The target was the bacterial molybdopterin synthase sulfur carrier subunit.

Target sequence: MHVTVRLFARLRELTGAAELTRELPDGATVGAAWESLARDFPSLTAYTASVSCAVNEEYSRPSHRLEDGDEIAFLPPVSGG

Starting antibody Fv: VH: QVQLVQSGAEVKKPGSSVKVSCKASGGRFRSYAISWVRQAPGQGLEWMGWIVAKHGKTNYAQKFQGRVIITADESSNTAYMELNSLKSEDTAVYYCAKNFALRDGGRILFADYDDLIWGQGTMVTVSS VL: DIVLTQTPLSLPVSLGDQASISCRSSQSLLDSDGNNNLHWYLQKPGQSPKLLIYKASYRVSGVPDRFSGSGSGTDFTLKISRVEAEDLGVYFCSQVSEDLTVTFGAGTKLELK

Structure prediction before any mutation:
């Protein structure tokens, strides 16, 4: 399945992208999507415990199961800059 | 990079209506809350209302309830603000601004303040 | 409605001065998640407002660290440690309530002496 990942604030800076398309196994969770992204962008790993997740504009737990065409937003903790 | 581009300046007579457009370039428009804020010449900022583009839910400032209609057209990535029964004190620059809108259970939250942007403003002059 | 009272309304400075702007709310802006929903904008002449500080103390990416926000509940402060020419303009505080109604302070004009 294909999903769109939106990255905000520091996460956007660390990846160099505000938006990415990801291919994931059918039945993948939000957490699995994050782990896949962190493998490609290891600097994201530091945020694993603090990142907030949303699917289709609704706050979601990492255990949330994704569907084809979903949009995932990953939001870092508030940065002090 | 998302930008908000507003329609051009308008001159209106008292008692008429104005409809200002706000077109978003880029991003996922349905995920936005579009707020409308006005500023009379030399004055402060006054919030008028917002719309969540995904489902068309609106919230209006009490002062404008009954005179303002805010809509969104997802197919054109455009929000609109219509202000009816114009008076000379409605002379102002009208701005749109966007936040990322999220739901947490049954409530709406604004997120992504780092990516909050404003349109360029639309001057509306109401004169006889 | 929540009323925000800014002081001063005009703040004349020399470049390099520290500047301090107050915003007082008629009601607590601390929400159930522990966030203070007060935000600071700068509007330069002829431009749209730009967000500087959100939720009382968090700088927007790209805002210089000479800007800092503080406060909680009803009393909030924006400080500029060393004013530069690009900092001149009108500063507004704003609040977004839990029912997502929005109000603004009247503004503080930061201007050269």
């Amino acid at each position: 399945m294909h999903v769109t990942v939106r990255l905000f604030a520091r996460l956007r800076e660390l990846t160099g992208a505000a938006e990415l398309t990801r291919e994931l196994p059918d039945g993948a969770t939000v957490g699995a999507a994050w782990e896949s992204l962190a493998r490609d962008f290891p600097s994201l790993t530091a945020y694993t415990a603090s990142v907030s997740c949303a699917v289709n504009e609704e706050y979601s737990r990492p255990s949330h199961r994704l569907e084809d065409g979903d949009e995932i937003a990953f939001l870092p903790p508030v940065s002090g800059g | 990079q998302v930008q908000l581009v507003q329609s051009g300046a308008e001159v209106k007579k008292p008692g008429s209506s104005v409809k200002v457009s706000c077109k978003a370039s880029g991003g996922r428009f349905r995920s936005y809350a579009i707020s409308w804020v006005r500023q009379a010449p030399g004055q402060g900022l006054e919030w008028m209302g917002w719309i969540v583009a995904k489902h068309g839910k609106t919230n209006y400032a009490q002062k404008f309830q009954g005179r303002v209609i805010i809509t969104a057209d997802e197919s054109s990535n455009t929000a609109y603000m219509e202000l009816n029964s114009l008076k000379s004190e409605d002379t102002a620059v009208y701005y749109c601004a966007k936040n990322f809108a999220l739901r947490d259970g049954g409530r709406i939250l604004f997120a992504d303040y780092d990516d909050l942007i404003w349109g360029q403003g639309t001057m509306v002059t109401v004169s006889s | 409605d929540i009323v925000l009272t800014q002081t001063p309304l005009s703040l004349p400075v020399s470049l390099g001065d520290q500047a301090s702007i107050s915003c007082r709310s008629s009601q607590s802006l601390l929400d159930s998640d522990g966030n203070n929903n007060l935000h600071w904008y700068l509007q330069k002449p002829g431009q749209s407002p730009k967000l500087l500080i959100y939720k009382a103390s968090y700088r927007v990416s790209g805002v210089p660290d000479r800007f800092s926000g503080s406060g909680s509940g009803t009393d909030f402060t924006l400080k500029i440690s060393r004013v530069e020419a690009e900092d001149l303009g009108v500063y507004f505080c704003s609040q977004v309530s839990e029912d997502l109604t929005v109000t603004f302070g009247a503004g503080t004009k930061l201007e050269l002496k």

All structures and effects described here came from computation, not from experiment.

The first candidate carried heavy Asp104Glu (each chain is numbered sequentially), in CDR-H3, where the aspartate rested against target Tyr59. Versus the reference, the best design so far and here the starting one, it was predicted to bind about equally well. Glutamate kept the contact, so the extra methylene apparently mattered little.

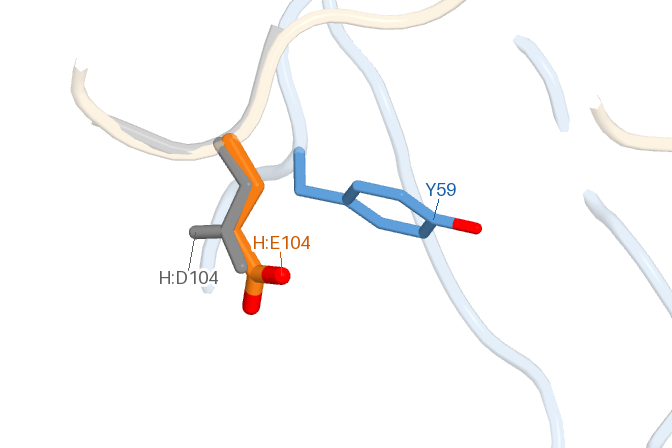
Heavy Asp104Glu beside target Tyr59, with the old side chain gray, the new one orange and the target blue. Each close-up shows one of several predicted models, with close polar atoms joined by dashes; only those that persist from model to model count as bonds in the text.

The next candidate combined heavy Leu102Lys/light Ser61Asp. The leucine, in CDR-H3, lay against target Ala54, Glu57 and Tyr59, while the CDR-L2 serine grazed target Glu13. The short version: likely far worse binding. No reliable pose emerged. Lysine may have put a charge where hydrophobic packing was needed, and aspartate may have repelled Glu13, but the effects could not be separated.

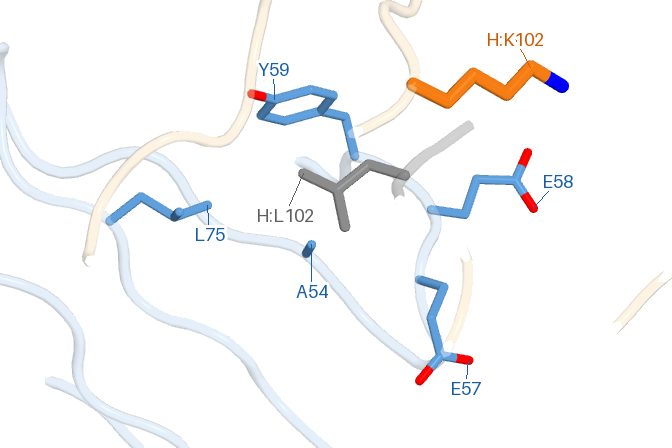
Heavy Leu102Lys overlaid on the reference pose, near target Ala54, Glu57 and Tyr59.

In heavy Ser31Gly/light Tyr58Trp, the CDR-H1 serine had hydrogen-bonded to target Arg6 and touched Glu57, and the CDR-L2 tyrosine had leaned on target Val78. Against the target, this variant was predicted to perform on par with the reference. Glycine lost the hydrogen bond and heavy Arg28 lost its packing on target Glu71, while tryptophan covered Val78 and Ser79. The losses were perhaps minor, or offset by the larger ring.

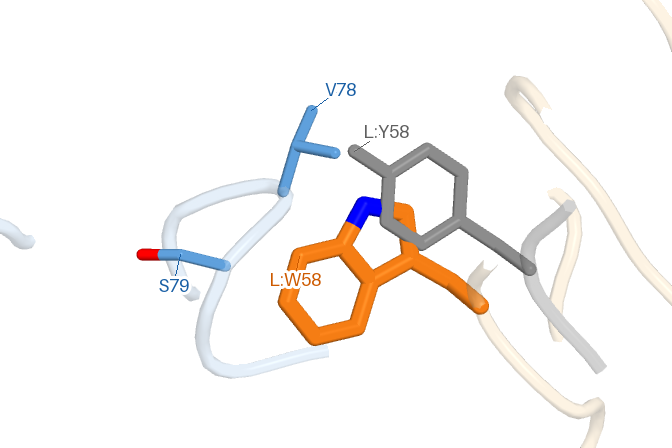
Light Tyr58Trp beside target Val78 and Ser79.

Light Arg59His replaced a CDR-L2 arginine that hydrogen-bonded to the backbone of target Gly80 and Gly81. With this change, affinity was expected to hold steady. Histidine made no lasting contact, although light Ser61 gained a hydrogen bond to target Glu13. Bonds to a glycine tail, which is probably mobile, may have been worth little.

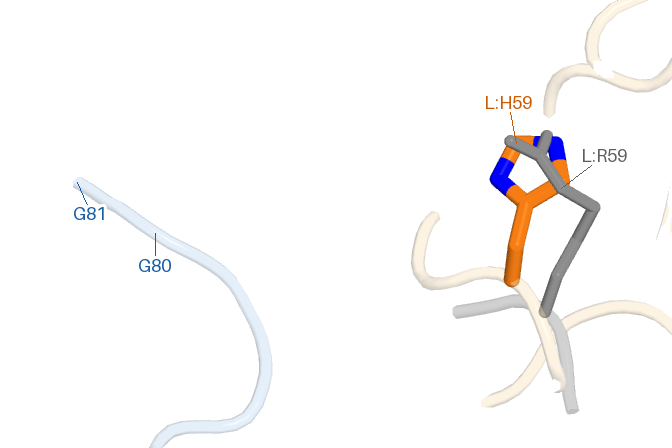
Light Arg59His near target Gly80 and Gly81.

Heavy Phe100Ile/light Tyr54Lys removed two rings, one in CDR-H3 against target Phe8 and Ala73, the other in the framework against target Val78. Versus the reference, the pair was predicted to bind worse, and its pose was uncertain. Branched isoleucine might have fitted poorly against Phe8, or charged lysine against valine.

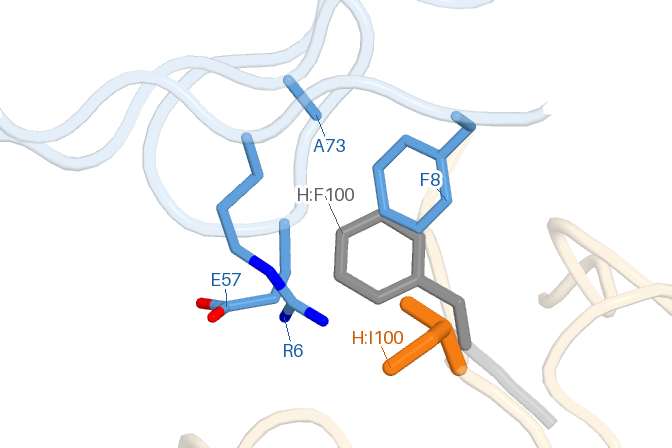
Heavy Phe100Ile among target Arg6, Phe8, Glu57 and Ala73.

Heavy Ser31Asn/light Arg59Ser changed the serine beside target Arg6 and Glu57 and the arginine that held the target's tail. In short, binding was likely worse, with no dependable pose. Since the arginine had already proved replaceable, crowding by asparagine was a plausible but untested cause.

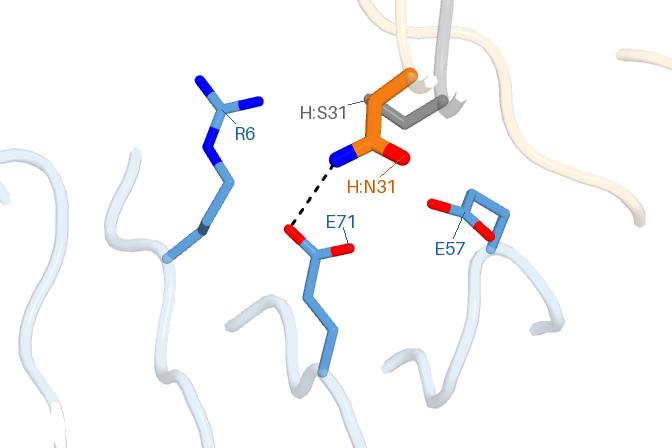
Heavy Ser31Asn near target Arg6, Glu57 and Glu71.

Heavy Ala101Arg/Asp114Pro altered two CDR-H3 residues, an alanine that brushed target Glu57 and an aspartate that met target Ala9. This variant was predicted to perform far worse than the reference and could not be placed reliably. Arginine may have been too bulky despite the nearby acid, or proline, which restricts the backbone, may have distorted the loop.

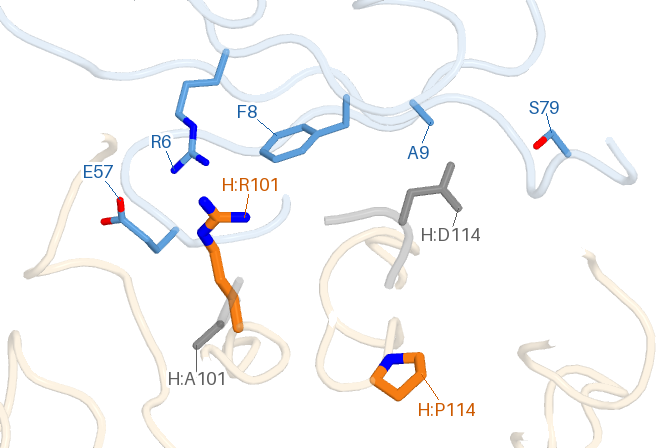
Heavy Ala101Arg/Asp114Pro overlaid on the reference pose, near target Arg6, Phe8, Ala9 and Glu57.

In heavy Gly105Ala/light Tyr58Leu, the CDR-H3 glycine had only skimmed target Glu58, and the tyrosine had contacted target Val78. Modelled affinity stayed about level. Alanine had no stable partner, leucine settled on target Ser79, and light Ser61 bonded to target Glu13. An aromatic ring seemed unnecessary at light 58.

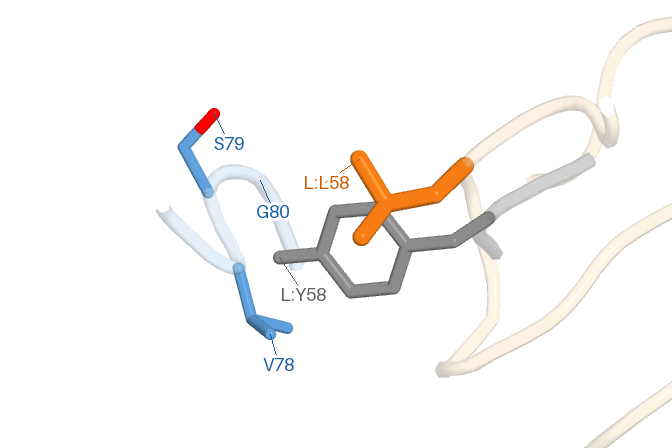
Light Tyr58Leu beside target Val78, Ser79 and Gly80.

Heavy Leu102Lys/light Tyr54Arg put positive charges in place of the leucine on target Ala54, Glu57 and Tyr59 and the tyrosine on target Val78. Versus the reference, it was predicted to bind worse, without a trustworthy pose. Both positions had now fared badly twice with basic residues, suggesting a need for uncharged packing, though neither was changed alone.

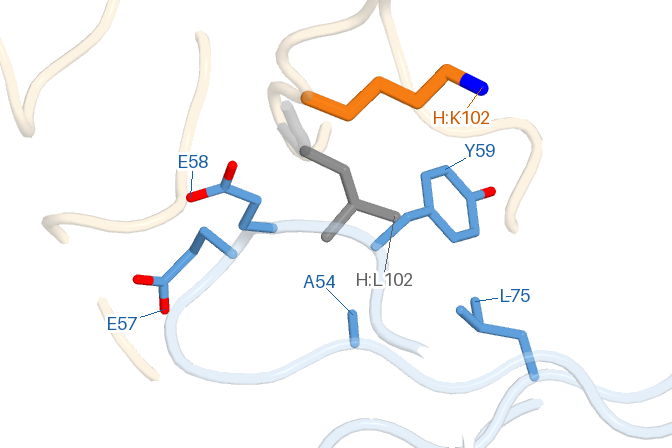
Heavy Leu102Lys overlaid on the reference pose, with target Ala54, Glu57, Tyr59 and Leu75.

Light Arg59Trp exchanged the arginine bonded to target Gly80 and Gly81 for a large ring. The short version: likely no change. Tryptophan lay against Gly80 without the hydrogen bonds, again implying that the tail demanded no particular chemistry.

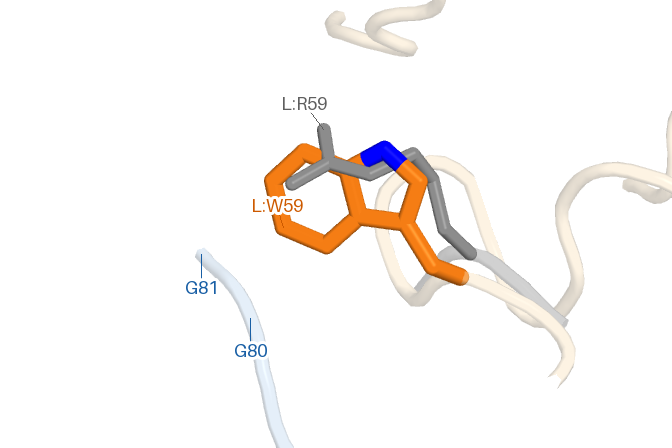
Light Arg59Trp beside target Gly80 and Gly81.

Heavy Phe100Ala/Arg103His changed the ring on target Phe8 and Ala73, along with a CDR-H3 arginine that touched target Glu58 and formed backbone-to-backbone hydrogen bonds with Glu57 and Tyr59. Against the target, it was predicted to perform worse than the reference, and no convincing pose was found. Alanine probably left a gap. Histidine could in principle keep the backbone bonds, but would offer acidic Glu58 little positive charge.

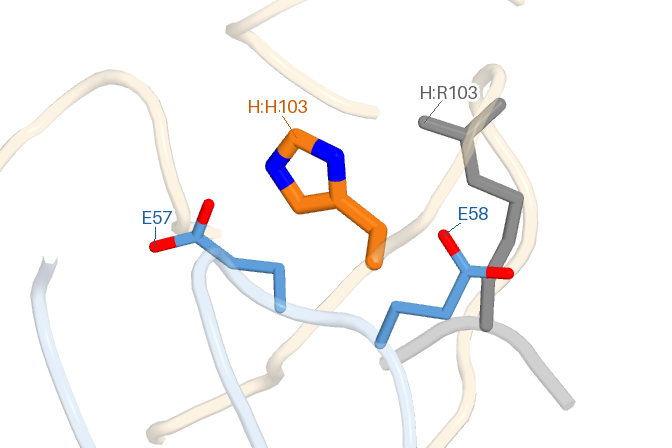
Heavy Arg103His overlaid on the reference pose, near target Glu57 and Glu58.

Heavy Phe100Met changed only the ring that lay on target Phe8 and Ala73. With methionine there, affinity was expected to hold steady. It retained Phe8 but lost Ala73. A long, flexible hydrophobe could apparently stand in for the ring, as shorter alanine and branched isoleucine perhaps could not.

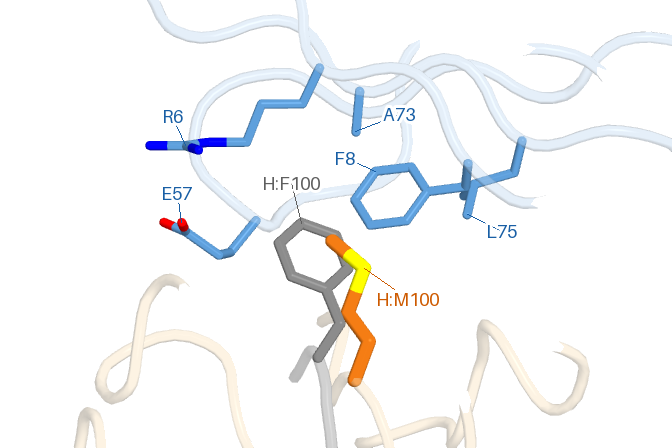
Heavy Phe100Met near target Arg6, Phe8, Ala73 and Leu75.

Light Tyr58Asp put a small acid in place of the ring on target Val78. Versus the reference, it was predicted to bind about as well. Aspartate touched and hydrogen-bonded to target Ser79, and heavy Arg28 gained a salt bridge to target Glu57. These polar contacts may have made up for the lost packing.

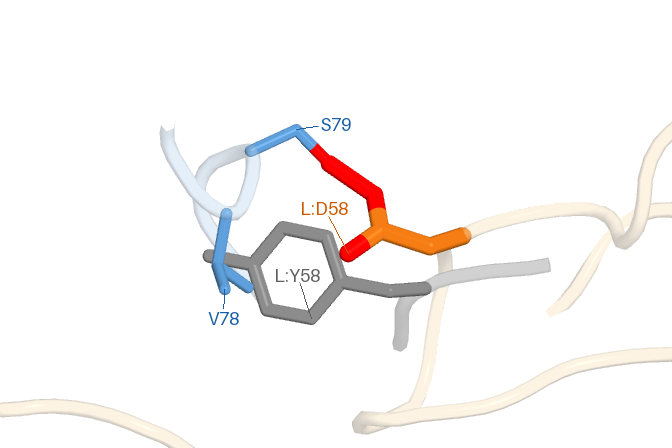
Light Tyr58Asp beside target Val78 and Ser79.

Heavy Asp104Met/light Arg59Thr replaced the residues on target Tyr59 and on the glycine tail. In brief, there was likely no change in binding. Methionine kept Tyr59, suggesting that this contact needed no charge, while threonine had no steady partner. Light Ser61 bonded to target Glu13, and heavy Asp114 formed a salt bridge with target Arg12 but also approached the like-charged Glu13.

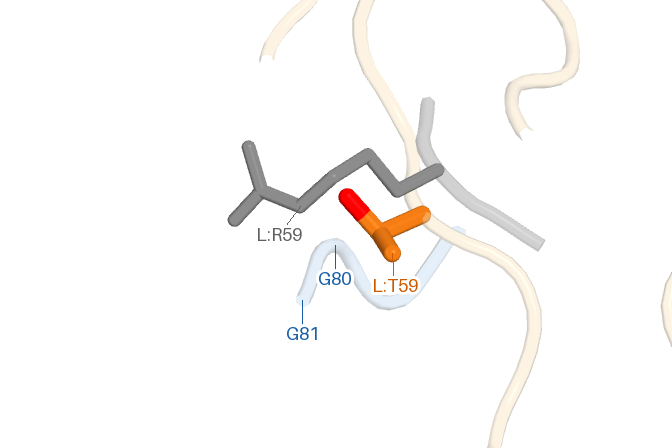
Light Arg59Thr near target Gly80 and Gly81.

Light Tyr58Val/Val102Glu changed the tyrosine on target Val78 and a CDR-L3 valine with no consistent target contact. This variant was predicted to outperform the reference and took its place, the first to do so. The new valine met target Ser79, while the glutamate made no stable contact. Heavy Asp112 gained a salt bridge to target Arg12, heavy Asp115 packed against that arginine, and light Ser61 bonded to target Glu13. The benefit may have been indirect, through a shift in the loops, and could not be assigned to either change.

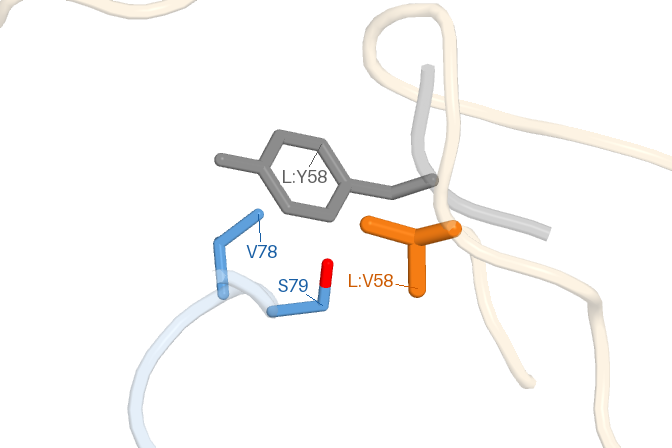
Light Tyr58Val beside target Val78 and Ser79.

Heavy Phe100Tyr added a hydroxyl to a ring that, in the new reference, touched target Arg6, Phe8 and Ala73. Predicted affinity rose, and this candidate became the reference. Tyrosine kept the same partners, so the contacts did not explain the gain. Its hydroxyl may have suited the polar edge of the patch near Arg6.

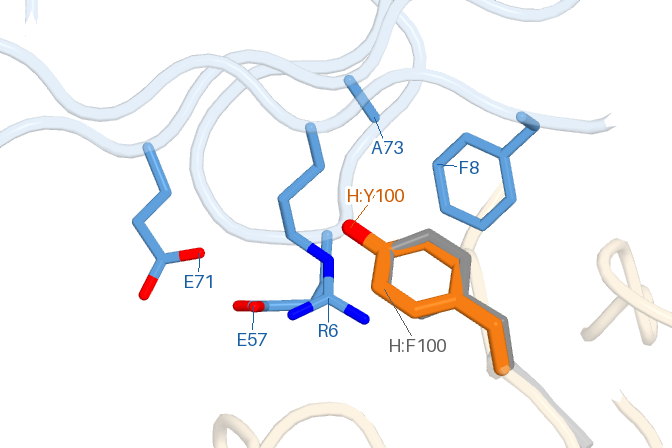
Heavy Phe100Tyr among target Arg6, Phe8, Glu57 and Ala73.

Heavy Asp112Ile replaced a CDR-H3 aspartate that lay on target Phe8 and formed a salt bridge with Arg12. Versus the reference, it was predicted to bind better, and it was kept. Isoleucine itself made no lasting contact, but neighboring heavy Tyr113 came onto target Phe8 and Ala9, and heavy Arg28 onto target Glu57. Heavy Leu102 lost target Ala54 and Leu75, and light Ser61 lost its hydrogen bond. The loop probably rearranged, covering Phe8 with a ring instead of an acid.

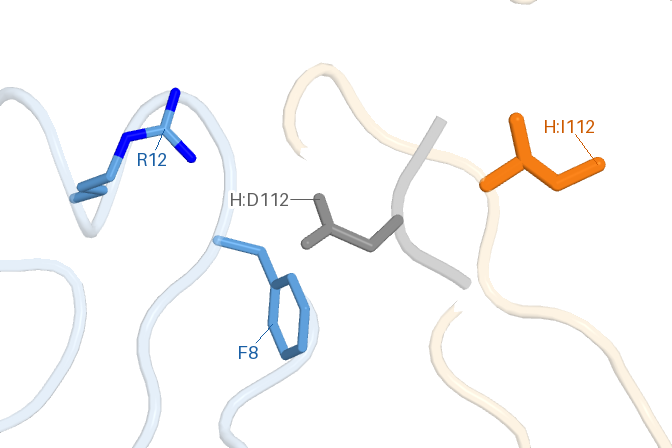
Heavy Asp112Ile near target Phe8 and Arg12.

The best design thus carried heavy Phe100Tyr/Asp112Ile and light Tyr58Val/Val102Glu. It was predicted to bind far better than the start, with moderate confidence in its interface.

Final sequence: VH: QVQLVQSGAEVKKPGSSVKVSCKASGGRFRSYAISWVRQAPGQGLEWMGWIVAKHGKTNYAQKFQGRVIITADESSNTAYMELNSLKSEDTAVYYCAKNYALRDGGRILFAIYDDLIWGQGTMVTVSS VL: DIVLTQTPLSLPVSLGDQASISCRSSQSLLDSDGNNNLHWYLQKPGQSPKLLIYKASVRVSGVPDRFSGSGSGTDFTLKISRVEAEDLGVYFCSQVSEDLTETFGAGTKLELK

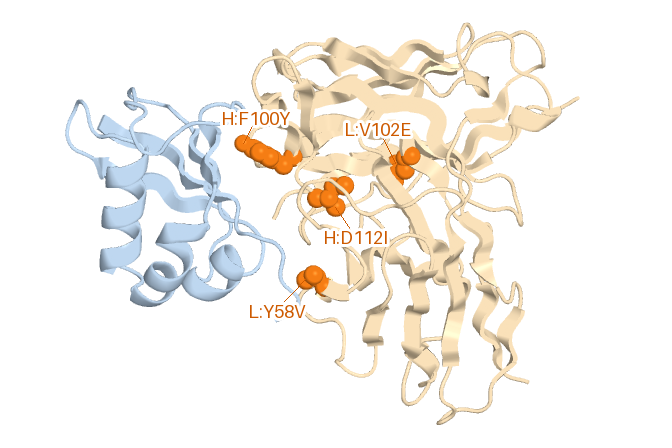
The final complex, with the target pale blue, the binder pale orange and the changed side chains as orange spheres.

The predictions favored aromatic cover for the target's hydrophobic patch around Phe8, with heavy Tyr100 reaching Ala73 and Leu75, and heavy Tyr113 reaching Ala9, Leu75 and Pro76, whose backbone it also hydrogen-bonded. Heavy 112 did better with isoleucine than with an acid. The target's Glu57–Tyr59 stretch was held by heavy Leu102 and the backbone of heavy Arg103. Basic side chains met the target's acids: heavy Arg28 paired with Glu57 and Glu71, heavy Lys54 with Glu57, and heavy Arg103 with Glu58. Heavy 104 and light 58 and 59 accepted varied chemistry.

The changes to avoid, all inferred from paired changes, were positive charge at heavy 102 or light 54, alanine or isoleucine at heavy 100, larger residues at heavy 31 or 101, histidine at heavy 103, proline at heavy 114, and an acid at light 61 beside target Glu13.